# Reshaping a minibinder against the Obg domain

We begin with an 86-residue helical minibinder that lays its first two helices across loops and strands of its target, the Obg domain of the GTPase Obg from Borrelia turicatae.

Starting design: DRDAALDEIDELIIQLARRSDDDELIALIFIARKGLADEAAAILDRLNSGKLSDSERRRWRRIYRRTMEALRALAAAIRRLIRRLQ

Target: HTFKDSLNITVSSGSGGAGCVSFLRERFKAKGGPDGGDGGRGGNVVFKVKPDLKTLSFYKNGQKLAANNGKPGMGSRKSGASGEDLVIFVPPNTRVYDVFTDSMLFELQNFDDEVIALKGGRGGLGNVNFKSSTKRTPRFAQPGESGTTLDLRLELVLI

Backbone model:
């Protein structure tokens, strides 16, 4: 086998959005009950074979690619939008290595191969979730989970 | 599984936060839950997406097991706090 292309990229999954701290606004009241919605999920990093690709030249060595973060929750119990996944298209017979460990993480050989390399973070719970008869105005919300990052080496192998 | 453990913890956090007057305690629990969840996710990404040496895989599995034990301990601690409010 002979390599045609080899390059390094850094990929990051999206973070989840924070839950919202928000309260209903009512005329003649100091403060309404909580209405903060949840944050959205961060986007995944997905590798997918695109059979008509012949090289890795679409990417630049050292390129940083990131899935979108989930958006924060909003008032009126509205959830934040989930972040869009990052889809990394590669040719068949692409090998993916972790630069840190210098070991092969996976290989994409077949025309329909797809691998989730990194999952996005969960969105956080908004303050509406913490309302009760004894806690009528929660002034906190759950943060979103962080996304993760990997440094990768991509190698295209001729068979 | 990590997702099931986090679902359980978030339900427990909801129960505690609805009853507790101690907002500083709730904030500390959010910090602990986020830290452990983020650590577990990073370890799983390495374990699930990779071909590691046998020694590297054993090391990451051991760290993951300890992180999951910490998550279970957090769940147990939250359950004890909820019982004290009843």
């Amino acid at each position: 086998h002979t390599f045609k292309d080899s390059l390094n990229i850094t990929v990051s999954s999206g973070s989840g959005g924070a839950g919202c701290v928000s309260f209903l606004r009512e005329r003649f009241k100091a403060k309404g009950g909580p209405d903060g919605g949840d944050g959205g999920r961060g986007g995944n990093v997905v590798f997918k074979v695109k059979p008509d690709l012949k090289t890795l030249s679409f990417y630049k060595n050292g390129q940083k690619l990131a899935a979108n973060n989930g958006k924060p929750g909003m008032g009126s119990r509205k959830s934040g939008a989930s972040g869009e996944d990052l889809v990394i298209f590669v040719p068949p017979n692409t090998r993916v290595y972790d630069v840190f460990t210098d070991s092969m993480l996976f290989e994409l050989q077949n025309f329909d191969d797809e691998v989730i390399a990194l999952k996005g973070g969960r969105g956080g719970l908004g303050n509406v979730n913490f309302k009760s008869s004894t806690k009528r105005t929660p002034r906190f919300a759950q943060p979103g989970e962080s996304g993760t990052t990997l440094d990768l080496r991509l190698e295209l192998v001729l068979i | 599984d990590r997702d099931a453990a986090l679902d359980e913890i978030d339900e427990l956090i909801i129960q505690l936060a609805r009853r507790s007057d101690d907002d500083e305690l709730i904030a500390l629990i959010f910090i602990a839950r986020k830290g452990l969840a983020d650590e577990a996710a990073a370890i799983l990404d390495r374990l699930n997406s990779g071909k590691l040496s046998d020694s590297e895989r054993r090391r990451w599995r051991r760290i993951y097991r300890r992180t999951m034990e910490a998550l279970r301990a957090l769940a147990a601690a939250i359950r004890r706090l909820i019982r004290r409010l009843q």

Helix 1 runs from the target's Arg122 to its Phe130 and Lys135. Helix 2 follows target residues Phe140 to Thr148, and the loop after it meets the target strand at Leu105. Throughout, residues numbered above 86 are the target's, and the others are the binder's unless I say otherwise.

All the structures and shifts in binding here come from computation, not experiment. Each candidate is compared with the parent sequence, the best design so far.

## I26W/F30I/G50V

Ile26 and Phe30 both lean on the target's Phe140, with Phe30 also covering Phe130 and Ala141 through Pro143. Gly50 pairs its backbone with Leu105. The modelled interface deteriorates sharply, and the binder cannot be placed reliably. Reshaping the hydrophobic centre or restricting the loop could each be responsible.

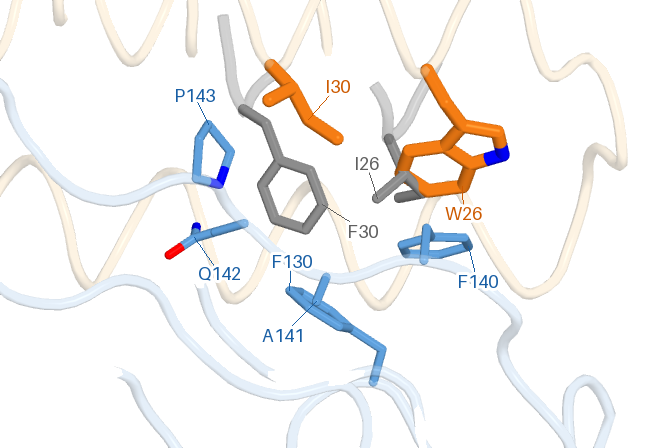
F30I and I26W beside target Phe130 and Phe140, with old side chains gray, new ones orange and target residues blue. Here and below, any dashes link polar atoms that lie close in one sampled model; only those that persist from model to model count as bonds in the text.

## D3H/A17G/D38E

Asp3 forms salt bridges with target Lys119 and Arg122, Ala17 sits against Phe130 and Phe140, and Asp38 hydrogen-bonds to Ser146. By the score, this candidate is far inferior. Glu38 still bonds to Ser146, but His3 has no lasting partner and Gly17 only grazes the rings, suggesting that helix 1 loses support.

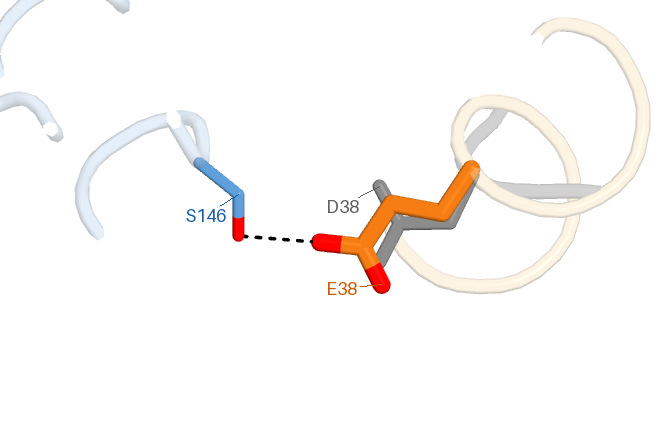
D38E beside target Ser146, with the old binder overlaid on the new pose.

## R2E/I26K/D45E

Arg2 pairs with target Glu145, Ile26 touches Phe140, and Asp45 meets Leu118 and Thr148. Binding becomes much less likely, by the model, and no dependable pose emerges. Plausibly, Glu2 repels Glu145 while Lys26 brings charge into a greasy patch.

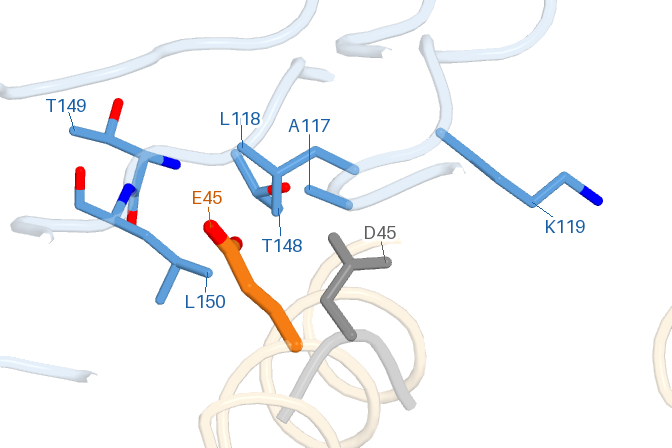
D45E, overlaid on the earlier pose, near target Leu118 and Thr148.

## F30M/A41Q/S49Q

Phe30 occupies the target's Phe130 and Phe140 patch, Ala41 has no regular partner, and Ser49 rests on Phe106. The modelled interface improves, and this becomes the parent sequence. Met30 keeps the ring's partners, Gln41 reaches Lys119, and Gln49 lies against Leu105. Helix 1 also gains contacts with Leu125, Asn129 and Lys135. Flexible methionine may let the helices settle while the glutamines extend their reach, but we cannot separate these contributions.

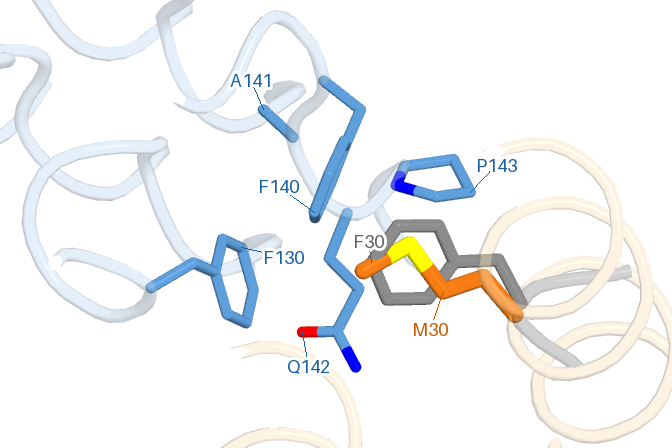
F30M among target Phe130 and Phe140 through Pro143.

## D23L/D38I/D45Y

Three aspartates change: Asp23 pairs with target Lys135, Asp38 bonds to Ser146, and Asp45 bonds to Thr148. The result scores far below the parent sequence. Leu23 and Tyr45 keep only packing contacts, and Ile38 disengages. Giving up these polar interactions together is the likely cost.

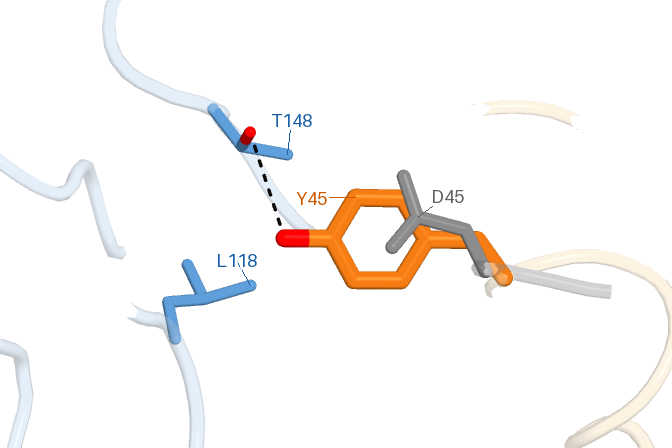
D45Y near target Leu118 and Thr148, with the old binder overlaid on the new pose.

## R2Y/R18G/E56Y

Arg2 pairs with Glu145, Arg18 grips the target loop from Asn129 to Thr134, and Glu56, in helix 3, bonds to Ser103. Here the modelled interface deteriorates badly. Tyr2 skims Glu145, Tyr56 meets Thr101, and Gly18 keeps only a backbone bond to Thr134. Losing the side chain that held the loop probably contributes.

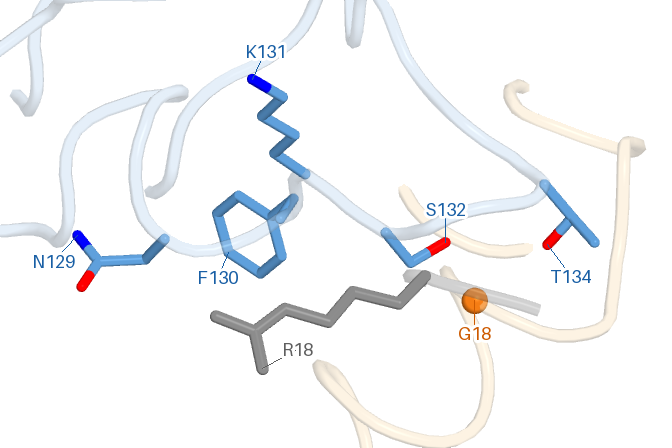
R18G beside the target loop from Asn129 to Thr134.

## L6K/D10N/I13L

Leu6 and Ile13 lie at the fringe, while Asp10 engages target Arg122, Leu125 and Gln142. The model finds this candidate far less likely to bind. The pose shifts, Asn10 retains only Gln142, and Lys6 and Leu13 make no stable contact. Removing an acid and adding a base near Arg122 may spoil the charge match.

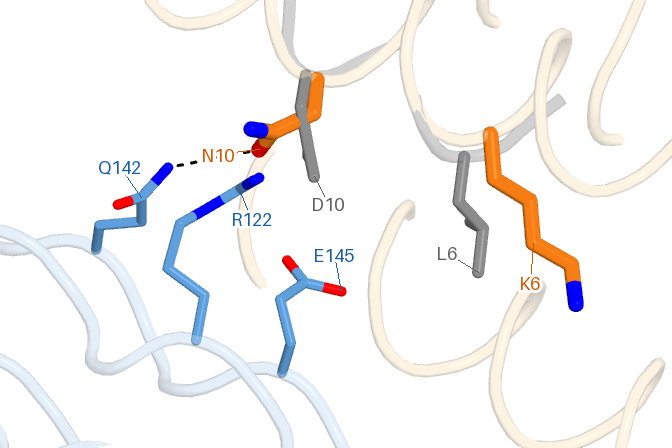
D10N and L6K near target Arg122, Gln142 and Glu145, with the old binder overlaid on the new pose.

## I14V/D23Y/I26L

Ile14 spans target Leu125, Asn129 and Phe130. Asp23 pairs with Lys135 and, like Ile26, touches Phe140. This combination is greatly inferior by the score. Val14 reaches only Phe130, and although Tyr23 and Leu26 both meet Phe140, the Lys135 salt bridge passes to Asp21. Thinner packing along helix 1 may be part of the reason.

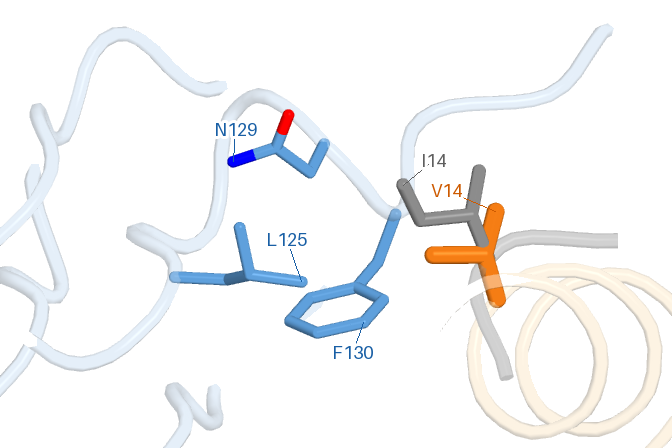
I14V against target Leu125, Asn129 and Phe130.

## R2P/L6F/R18H

Arg2 pairs with target Glu145, Leu6 brushes Arg122, and Arg18 holds the Phe130 loop. We see a large deterioration in the modelled interface. His18 preserves arginine's contacts, Phe6 stays marginal, and Pro2 disengages. Asp3 loses its Arg122 salt bridge and Ala17 loses Lys135 and Phe140, hinting at a less well seated helix.

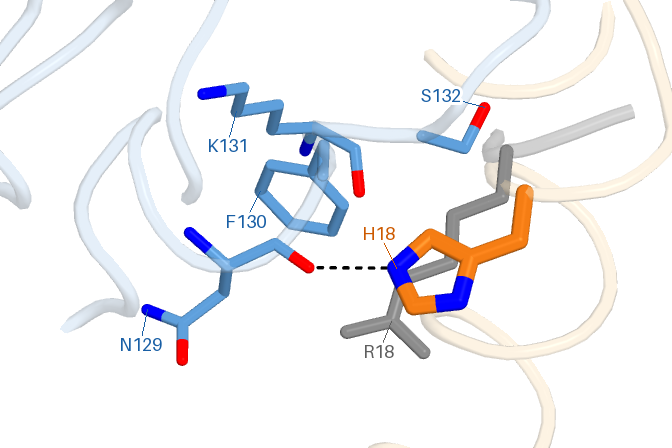
R18H beside target Asn129 through Ser132.

## I14L/I26E/D45Y

Ile14 and Ile26 cover target Phe130 and Phe140 respectively, and Asp45 bonds to Thr148. Predicted binding becomes far less likely, with no trustworthy placement of the binder. A carboxylate against Phe140 is one suspect, since burying a charge costs it its water.

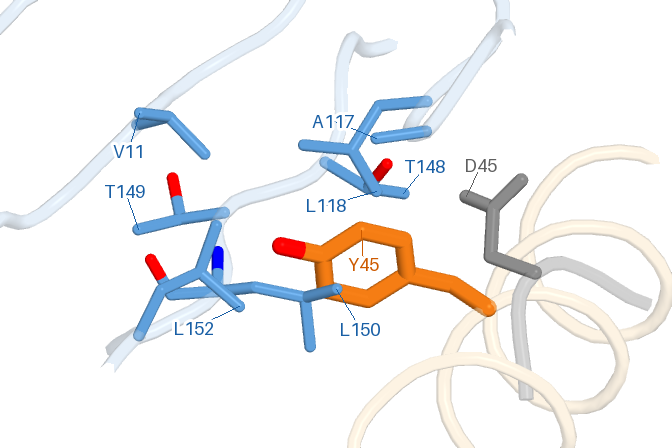
D45Y, overlaid on the earlier pose, near target Leu118, Thr148 and Leu150.

## A17G/R18M/S20D

At the end of helix 1, Ala17 touches target Phe130 and Phe140, Arg18 holds the adjoining loop, and Ser20's backbone bonds to Lys135. The candidate is inferior by the score. Asp20 keeps that bond, but Gly17 hardly reaches the rings. Met18 preserves the packing without bonding to the Asn129 and Lys131 backbones, so packing alone may be insufficient there.

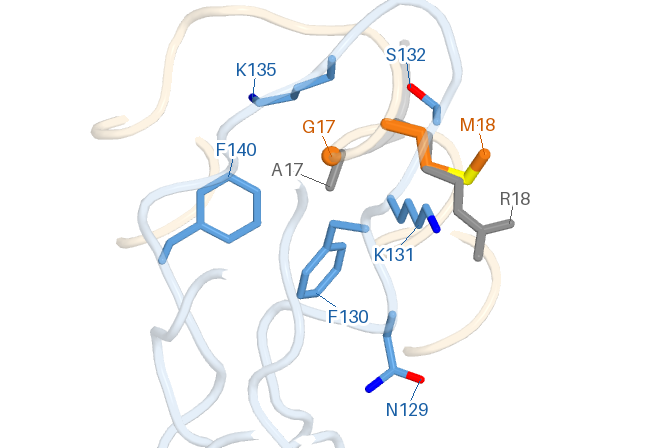
R18M and A17G near target Phe130, Ser132 and Phe140.

## R2D/I14L/Q41T

Arg2 pairs with target Glu145, Ile14 nestles by Leu125 and Phe130, and Gln41 touches Lys119. By the model, binding is much less likely, and the pose is too uncertain to read. Both candidates carrying Leu14 end this way, which suggests that isoleucine's shape matters, although neither isolates it.

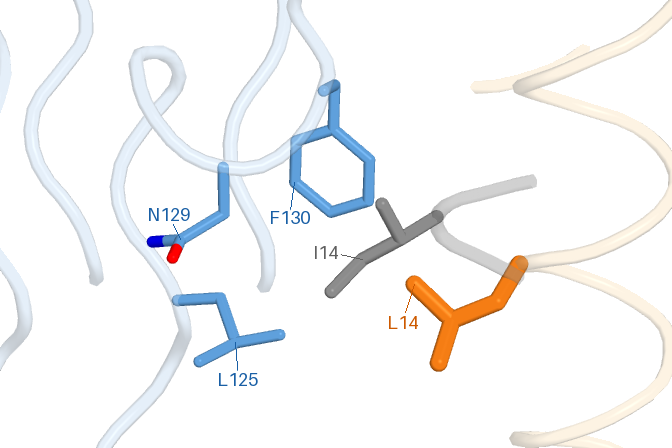
I14L with target Leu125, Asn129 and Phe130.

## D10F/A17I/R18K

Asp10 links target Arg122 and Gln142, Ala17 faces Phe130 and Phe140, and Arg18 bonds to the loop backbone. The modelled interface deteriorates. In a shifted pose, Phe10 rests on Gln142, Ile17 meets both rings and Lys135, and Lys18 retains only Thr134. The added bulk apparently fails to repay the lost polar contacts.

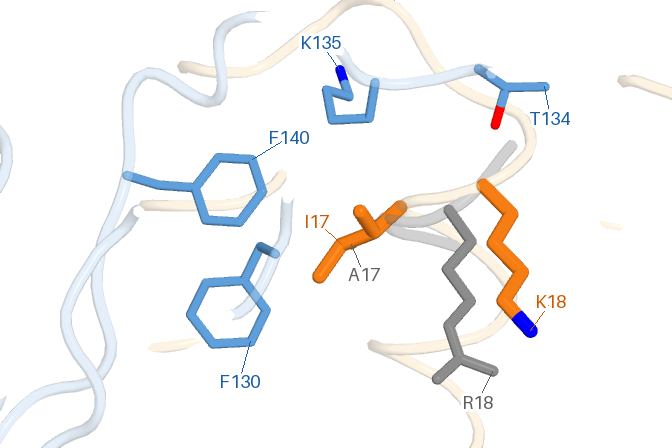
R18K and A17I near target Phe130, Thr134, Lys135 and Phe140, with the old binder overlaid on the new pose.

## D10T/A37M/Q49P

Asp10 pairs with target Arg122, Ala37 lies against Glu145, and Gln49 against Leu105. The score puts this candidate far behind. Thr10 keeps only its Gln142 bond, and Met37 and Pro49 make glancing contacts. Ile14 and Ala17 also lose packing, so the cost probably extends beyond the missing salt bridge.

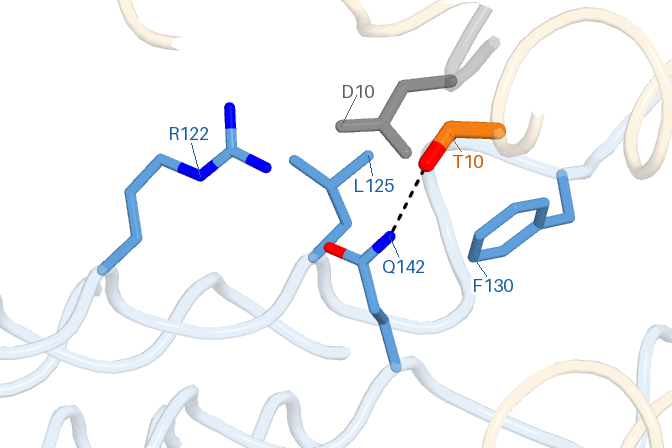
D10T among target Arg122, Leu125, Phe130 and Gln142.

## G50P/K51G/W60Y

Gly50 pairs its backbone with target Leu105, Lys51 touches Met104, and Trp60, in helix 3, has no consistent partner. This candidate is superior by the score and becomes the parent sequence. Pro50 rests on Phe106, Gly51 takes over the Leu105 bond, and Tyr60 grazes Thr101. Gln49 now bonds to the backbones of Ile116 and Ala117. Rigid proline beside flexible glycine may fit the loop to these strands, though no change is tested alone.

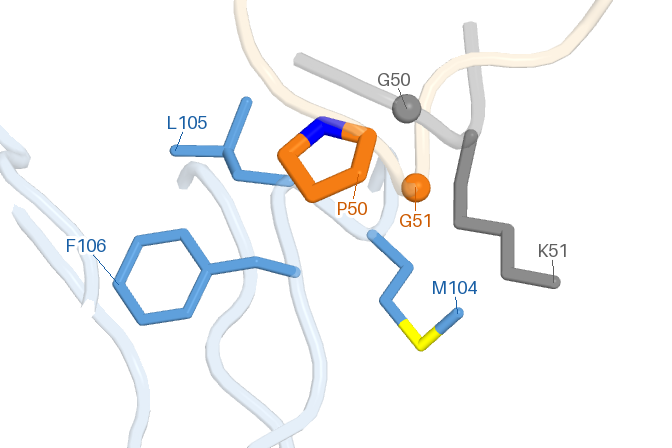
K51G and G50P along target Met104, Leu105 and Phe106.

## L6W/D38T/Q41G

Leu6 brushes target Arg122, Asp38 bonds to Ser146 near Glu145, and Gln41 touches Lys119. The modelled interface is about as good as before, and the parent sequence stays. All three new residues make only faint contact. These positions may be tolerant, or relief of the repulsion between Asp38 and Glu145 may offset the losses.

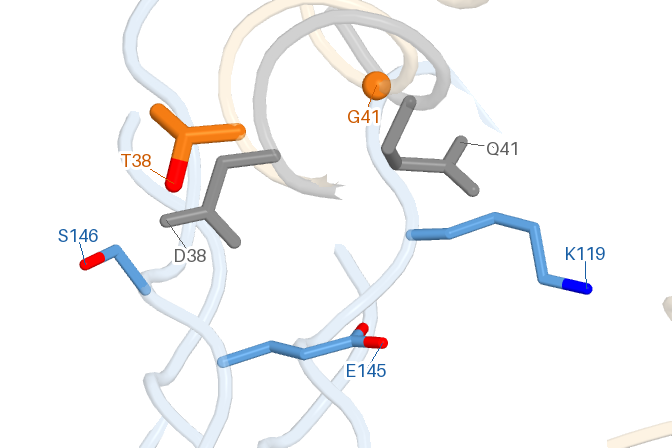
D38T and Q41G near target Lys119, Glu145 and Ser146.

## D23L/Q41Y/Q49W

Asp23 pairs with target Lys135, Gln41 touches Lys119, and Gln49 bonds to the Ile116 and Ala117 backbones. The predicted likelihood of binding falls steeply. Leu23 keeps only Phe140, Tyr41 finds Arg122 and Glu145, and Trp49 covers Leu105, Ala117 and Leu150. New packing seems a poor substitute for the salt bridge and glutamine's hydrogen bonds.

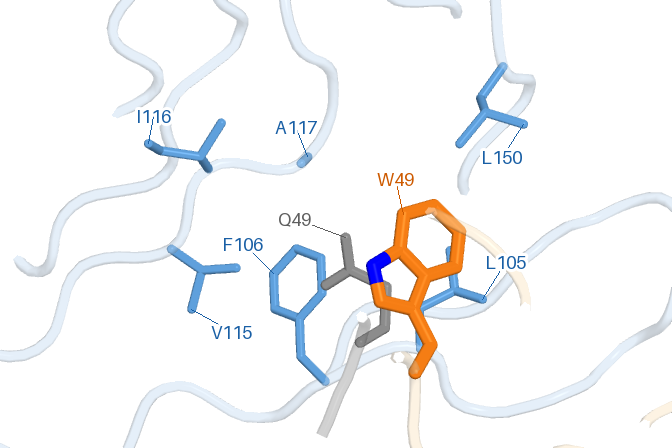
Q49W among target Leu105, Ile116, Ala117 and Leu150.

## D7K/A17Q/R33D

Asp7 pairs with target Arg122, Arg33 with Glu145, and Ala17 fits against Phe130 and Phe140. The modelled interface deteriorates severely, leaving no credible pose. Both charge reversals probably turn attraction into repulsion, and glutamine may crowd the rings.

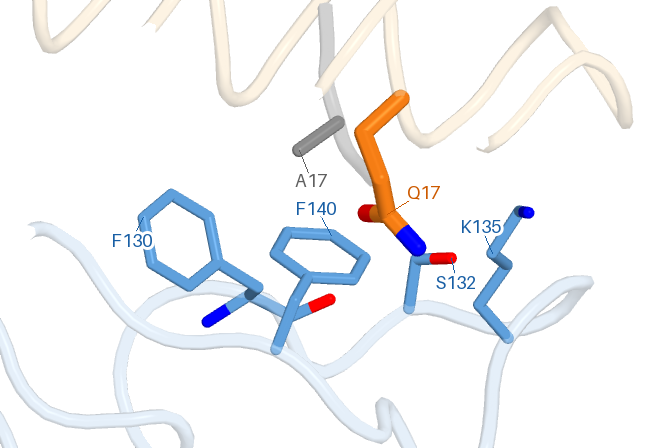
A17Q near target Phe130, Ser132, Lys135 and Phe140.

## What this target wants

The best design overall carries F30M/A41Q/S49Q and G50P/K51G/W60Y. It is far superior to the start by the score, and its interface is predicted with confidence.

Final design: DRDAALDEIDELIIQLARRSDDDELIALIMIARKGLADEAQAILDRLNQPGLSDSERRRYRRIYRRTMEALRALAAAIRRLIRRLQ

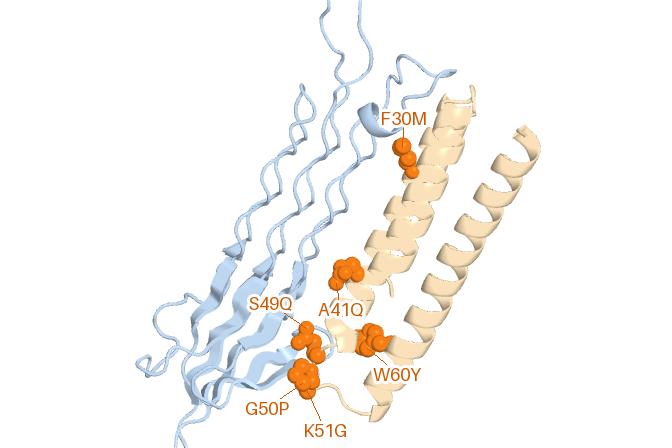
The final complex, with the target pale blue, the binder pale orange and side chains that differ from the start as orange spheres.

Because the changes come in threes, preferences at single positions are inferences. At the centre, the predictions favor a close hydrophobic fit over target Phe130 and Phe140: branched Ile14 and Ile26, small Ala17 and flexible Met30.

Around that centre, they favor matched polar partners. Asp3, Asp7 and Asp10 face target Arg122, Asp23 meets Lys135, Arg33 meets Glu145, and Asp45 bonds to Thr148. The target's exposed backbone suits long hydrogen-bonding side chains, with Arg18 at the Phe130 loop and Gln49 at Ile116 and Ala117. Pro50 and Gly51 complete the fit at Phe106 and Leu105.

Binder positions 6, 38 and 41 appear to allow some freedom. The predictions disfavor candidates that put charge at 26, put glycine at 17 or 18, reverse the charges at 7 and 33, or trade the polar anchors for hydrophobic bulk.